# Fitting a minibinder to a HigA family antitoxin

The target was a bacterial HigA family protein, the antidote component of a toxin–antitoxin addiction module. Its site was a largely helical surface, with aliphatic and aromatic side chains bordered by charged ones.

Target sequence: MKKNRENQDSGNDRRPRHPGEVLKSVYLEPLGITQQDLADHLGITRVRINEVVLGKRAITHDTAIRLARFFDTTVEYWLGMQSDISLWEAKKNNEEEYRKIIPFKDIIKNKQ

Starting minibinder, 65 residues: MSDEDYFKVVAALSKEFLEDGMSPEEAAKKAIEEVEENSGGSLEFTESDVEALKNLARLMLKLLQ

The two are predicted to dock like this:
Amino acid sequence: MKKNRENQDSGNDRRPRHPGEVLKSVYLEPLGITQQDLADHLGITRVRINEVVLGKRAITHDTAIRLARFFDTTVEYWLGMQSDISLWEAKKNNEEEYRKIIPFKDIIKNKQ
Amino acid sequence: MSDEDYFKVVAALSKEFLEDGMSPEEAAKKAIEEVEENSGGSLEFTESDVEALKNLARLMLKLLQ
Repeated sequence: MKKNRENQDSGNDRRPRHPGEVLKSVYLEPLGITQQDLADHLGITRVRINEVVLGKRAITHDTAIRLARFFDTTVEYWLGMQSDISLWEAKKNNEEEYRKIIPFKDIIKNKQ
Repeated sequence: MSDEDYFKVVAALSKEFLEDGMSPEEAAKKAIEEVEENSGGSLEFTESDVEALKNLARLMLKLLQ
């Protein structure tokens, strides 16, 4: 009997870790930095940090630049993680709508 | 054990390995392998997780210097 998880056979559908979770679990907790401390050092509100950590707020370019300077990463590191989760969510939520788009090459072939 | 707990263990082991003179990449890799082995196969860090933990190890090395 097949498993109920056949919808996860693609291997590319695994949810990427949200950059807010990485911020919390890889940086804040191991380094002993509170969300308030981070907010103070970055010059942004604790509310914005908390929303990013909870996955309720995307990392903007401004926030990515501040995080990159503070944690000695590239800006692209934070933006890449945000892009991955945003892309995954778009595909999950709208896959059927995207599939309705006919590739240009197939439009041309049908006119031949 | 939550993913947060596993990340903290990797960070702590990585710091010990850095203090022993390992490079950040070696320290993180070794710490990740040990944590994955001790999890009994219930945990597998993604490539994204591995990159994050290597970045953390690089930062921790700078803090030790």

Every structure and every effect on binding described here came from computation, not experiment. Each mutant was made from the best design so far, the incumbent, and compared with it.

## Helix 3 and the aromatic patch

L59S sent predicted binding sharply down. The binder's L59, on helix 3, had rested against the target's Y27 and F71. The mutant could not be placed reliably, but serine was presumably too small and polar to cover those rings.

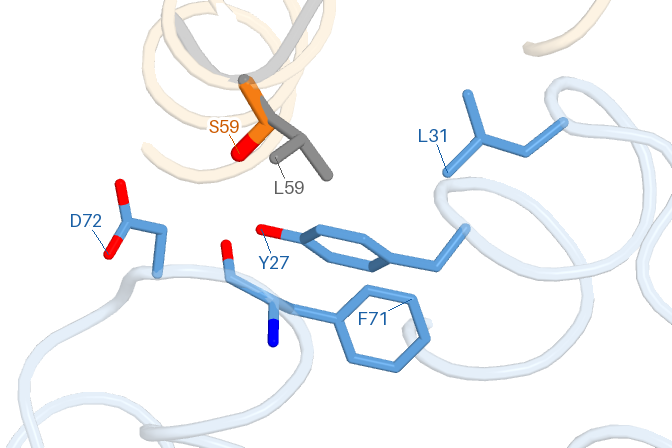
L59S laid onto the earlier pose, with the old side chain gray, the new one orange, and target Y27, L31, F71 and D72 blue. Throughout, dashed lines are the polar contacts of just the one model drawn; the text goes by what most predictions agree on, which may be fewer bonds.

The computed affinity of the K8F, D49Y, N55I, L59F mutant sank far below the incumbent's. It gave up the acid paired with target R17, the lysine beside target E29 and the leucine on the aromatic patch; binder N55 had only grazed target Y27 and Y77. No dependable pose emerged, and no single substitution could be blamed.

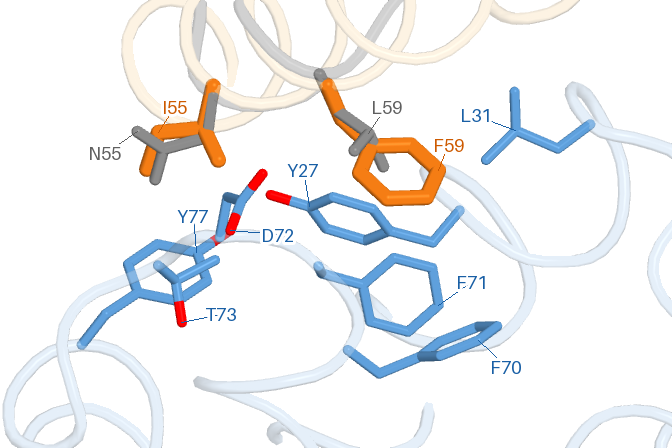
L59F and N55I near target Y27, L31, F71 and Y77.

The F7R, S42G, L59Y mutant was expected to bind much more weakly. Binder F7, on helix 1, had lain across target R17, S25 and V26, while loop residue S42 had no lasting partner. The new geometry was uncertain, but arginine may have repelled R17, and tyrosine may have fitted the leucine's space poorly.

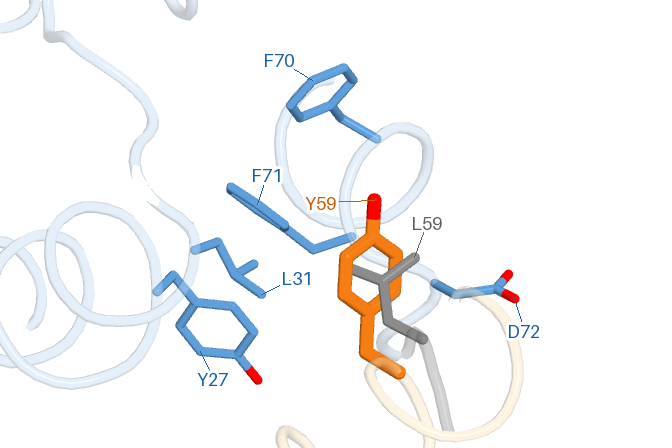
L59Y beside target Y27, L31, F70 and F71.

## The charged rim and the hydrophobic centre

Introducing D49R greatly decreased predicted affinity. Binder D49, on helix 3, had formed a salt bridge with target R17. Replacing that attraction with like charges was the likely cause, although the mutant's placement was unresolved.

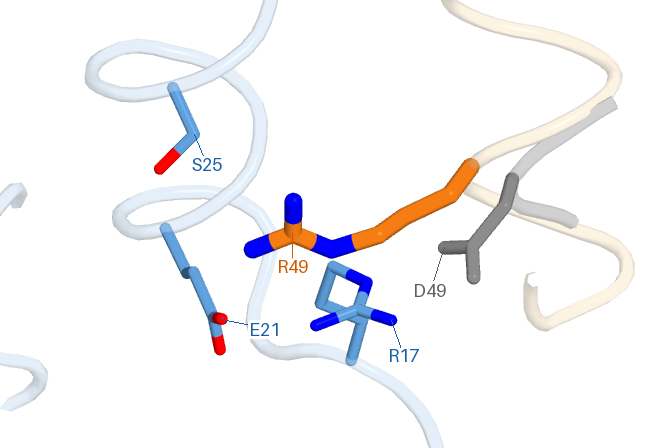
D49R laid onto the earlier pose, with target R17, E21 and S25.

With E44D in place, modelled binding stayed about level. This binder loop position, previously without a steady partner, gained a salt bridge and a backbone hydrogen bond to target R14. Those contacts brought no evident benefit, and the substitution was not kept.

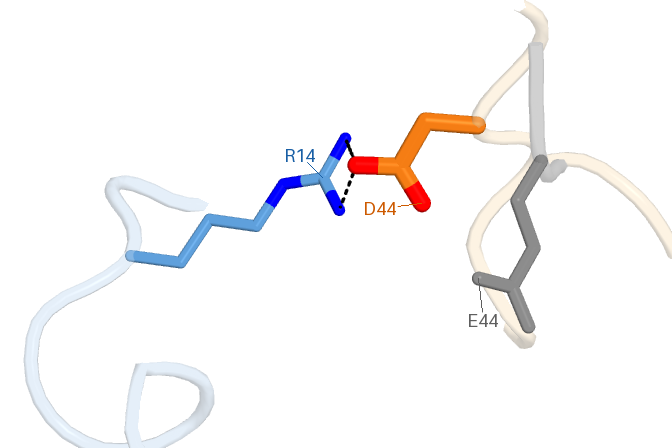
E44D beside target R14, with the old binder laid onto the new pose.

For D3I, E4M, D49E and L59F together, predicted binding went down. Binder D3 and E4, on helix 1, had made salt bridges with target R17 and K24, which hydrophobic replacements could not do. Position 49 kept its charge and position 59 grew bulkier, but their effects were inseparable and the pose doubtful.

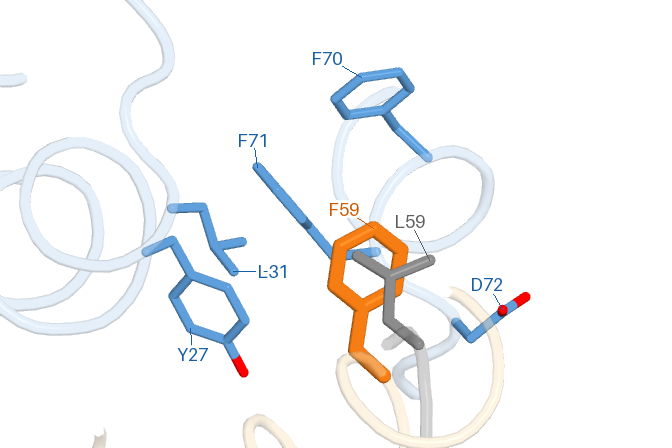
L59F among target Y27, L31, F70 and F71.

The L59T mutant's computed affinity fell far below the incumbent's, with no reliable placement. Threonine, short and polar like serine, probably could not reproduce leucine's cover of target Y27 and F71.

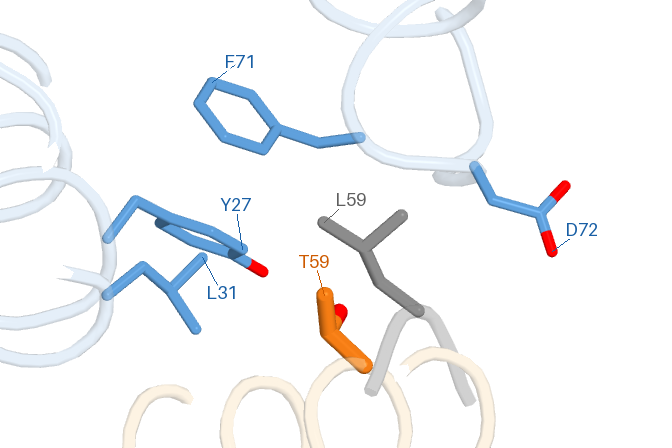
L59T near target Y27, L31, F71 and D72.

The E4D mutant was expected to bind roughly on par with the incumbent and was not retained. The shorter acid kept the salt bridge to target K24 and traded packing against target S25 for a hydrogen bond. It also stayed near the like charge of target E29, so the balance apparently changed little.

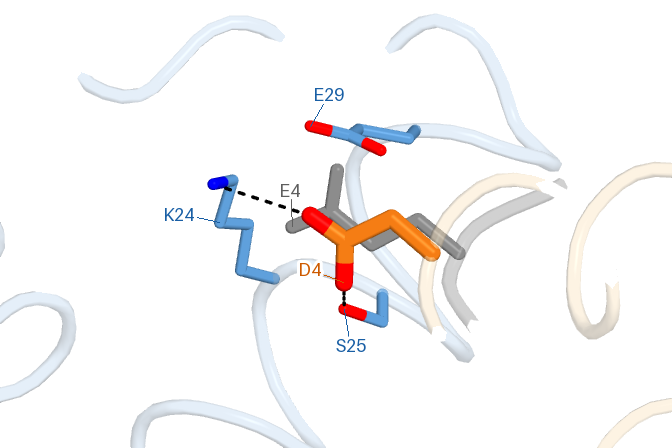
E4D with target K24, S25 and E29.

## Where helices 1 and 3 meet the target

Introducing F7H, L53Y and N55L decreased predicted affinity and left the pose unsettled. Binder L53 had only brushed target V26, and N55 was similarly peripheral. F7 had the most substantial contacts to lose, though this mutant did not isolate it.

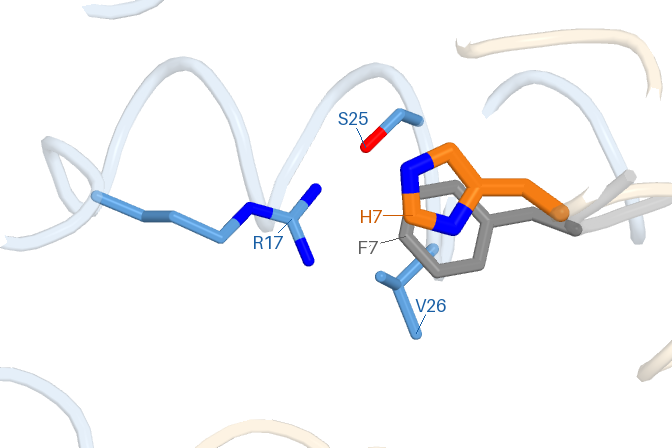
F7H beside target R17, S25 and V26.

With F7Y, A52R, L56I and L59F in place, modelled binding fell steeply. Binder A52 had sat against target V26, and L56 against V26, P30 and L31. A long, charged arginine could have crowded this hydrophobic seam, but the other substitutions reshaped it too, and no trustworthy structure distinguished them.

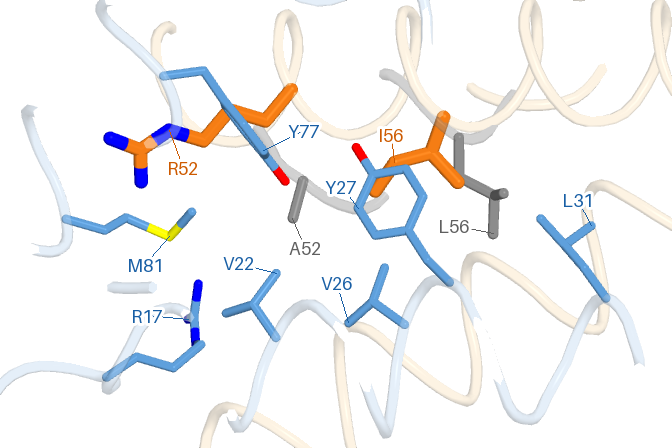
A52R and L56I near target V22, V26, Y27 and L31.

F7H alone took predicted binding down. The mutant's position was uncertain, but in this background the smaller, more polar ring probably replaced phenylalanine poorly against target R17, S25 and V26.

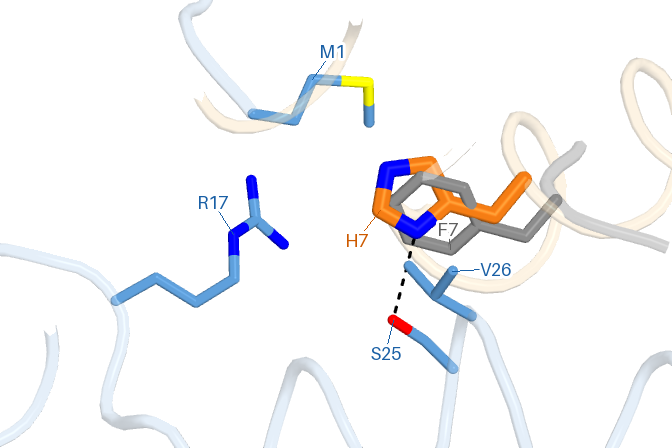
F7H with target M1, R17, S25 and V26.

The computed affinity of the D3N, E4K, A11V, L63Y mutant dropped below the incumbent's, again without a clear pose. It removed the helix 1 acids paired with target R17 and K24, enlarged the alanine against target P30, and put a ring where leucine had skimmed target L31. Either charge or bulk could have been responsible.

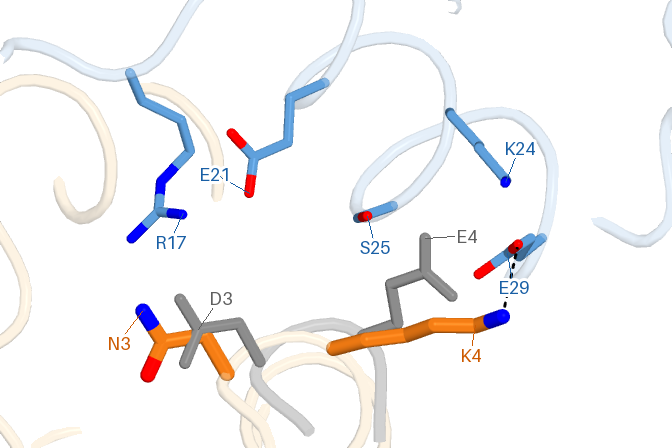
E4K and D3N near target R17, E21, K24 and E29.

## The binder's loop and the start of helix 3

The D3I, E44I, D49E mutant was expected to bind more strongly, and it replaced the starting design as incumbent. Binder I3 lay against target R17, giving up a salt bridge but removing an acid near target E21. E49 maintained the other bridge to R17, and I44 met target R5.

Elsewhere, binder E36 paired with target K3, S48 made a backbone hydrogen bond to target Y77, A52 shifted from target V26 to Y27, and K8 eased away from target E29. Less repulsion and new packing plausibly helped, but the credit belonged to the set.

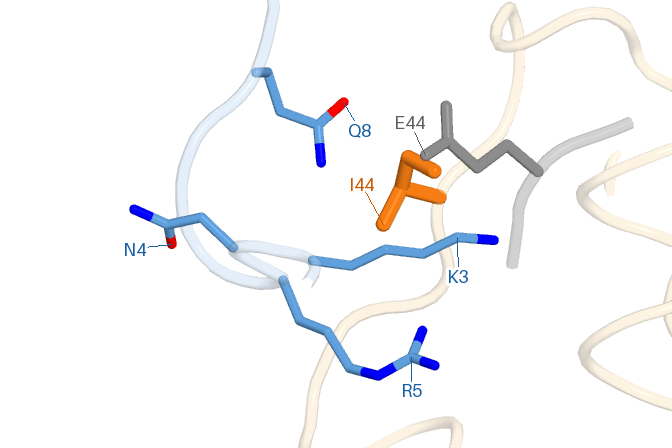
E44I beside target K3, N4, R5 and Q8.

Introducing S48Y greatly increased predicted affinity, and it was carried forward. Serine had offered only the backbone hydrogen bond to target Y77. Tyrosine kept that bond and laid its ring against target Y77, G80 and M81, probably burying surface that serine could not reach. Glycine, lacking a side chain, lets a flat ring approach a helix closely.

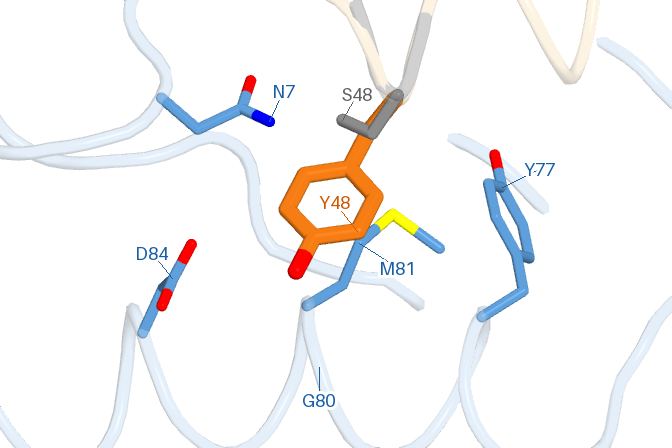
S48Y with target Y77, G80, M81 and D84.

With Y6F, Y48S, E49D and L61K in place, modelled binding fell sharply. Binder positions 6 and 61 had no steady target contact before or after, and D49 still paired with target R17. S48, however, merely grazed target M81, making loss of the ring the likeliest explanation.

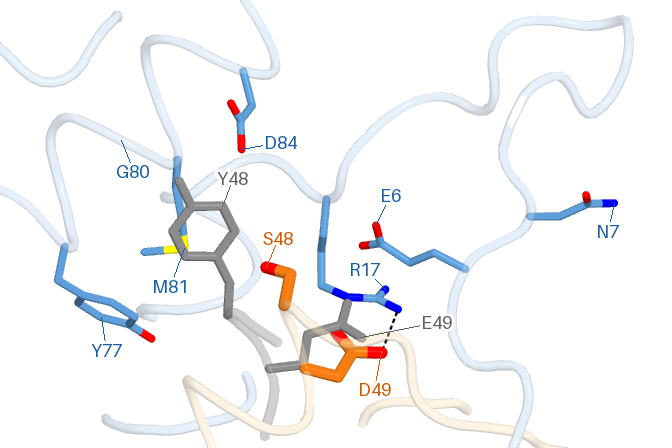
Y48S and E49D near target R17, Y77, G80 and M81.

For F45I, Y48T and L59K, predicted binding went far down, and the binder adopted a different pose. Position 45 lost its backbone hydrogen bond to target R5, and T48 sat against target Y27 and F71. K59 left target Y27 and L31 to hydrogen-bond with the target's E29 backbone. Removing hydrophobic anchors at both ends of the helix 3 contact probably allowed the rearrangement.

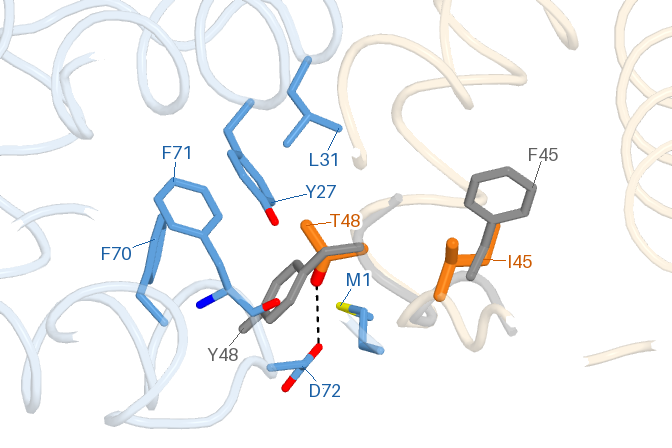
Y48T and F45I with target Y27, L31 and F71, the old binder laid onto the new pose.

## Helix 1 and the polar edge

The computed affinity of the F7H, K8R, K29E, T46D mutant rose above the incumbent's, and all four substitutions were kept. Binder H7 stayed against target S25 and V26 and added a hydrogen bond to S25. R8 formed a salt bridge with target E29, which lysine had scarcely reached. The binder's own residue 29 had no steady target contact, D46 only brushed target R5 and R17, and Y48 gained a hydrogen bond to the target's G80 backbone.

Since F7H alone had lowered predicted binding in the starting design, histidine either suited this new setting or was offset by its companions.

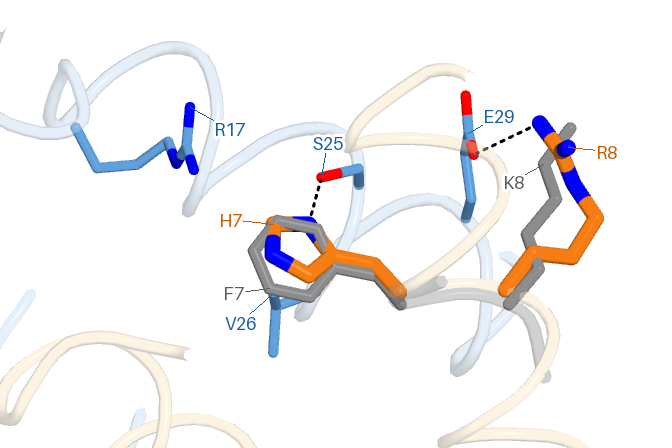
F7H and K8R beside target R17, S25, V26 and E29.

## The whole interface

That last mutant was the best overall, with a confidently modelled interface and far stronger predicted binding than the start. It carried D3I, F7H, K8R, K29E, E44I, T46D, S48Y and D49E.

Final sequence: MSIEDYHRVVAALSKEFLEDGMSPEEAAEKAIEEVEENSGGSLIFDEYEVEALKNLARLMLKLLQ

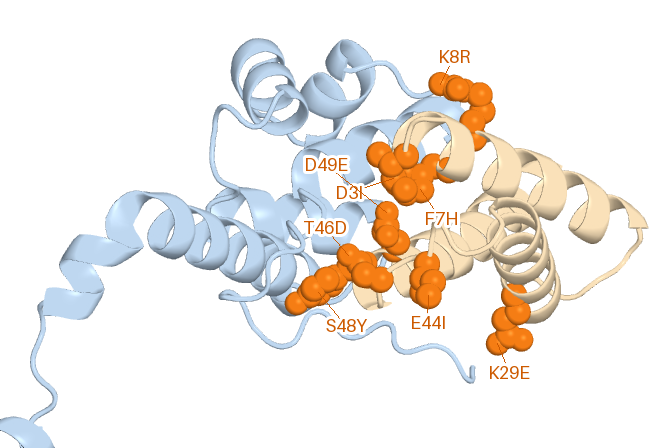
The final complex, with the target pale blue, the binder pale orange and side chains that differ from the start as orange spheres.

The predictions favored a binder anchored through helix 3: tyrosine at 48 against target Y77, G80 and M81, leucine at 59 against target Y27 and L31, and an acid at 49 facing target R17. Between them, small A52 and aliphatic L56 covered the surface around target V26, although neither was varied alone. On helix 1, the favored combination put a hydrophobe at 3, a ring at 7 over target S25 and V26, and arginine at 8 opposite target E29.

The clearest things to avoid were a small polar residue at 59, a positive charge at 49 and loss of the ring at 48. Aromatics at 59 appeared only in losing combinations, and extra polar contacts from position 44 did not by themselves improve predicted binding.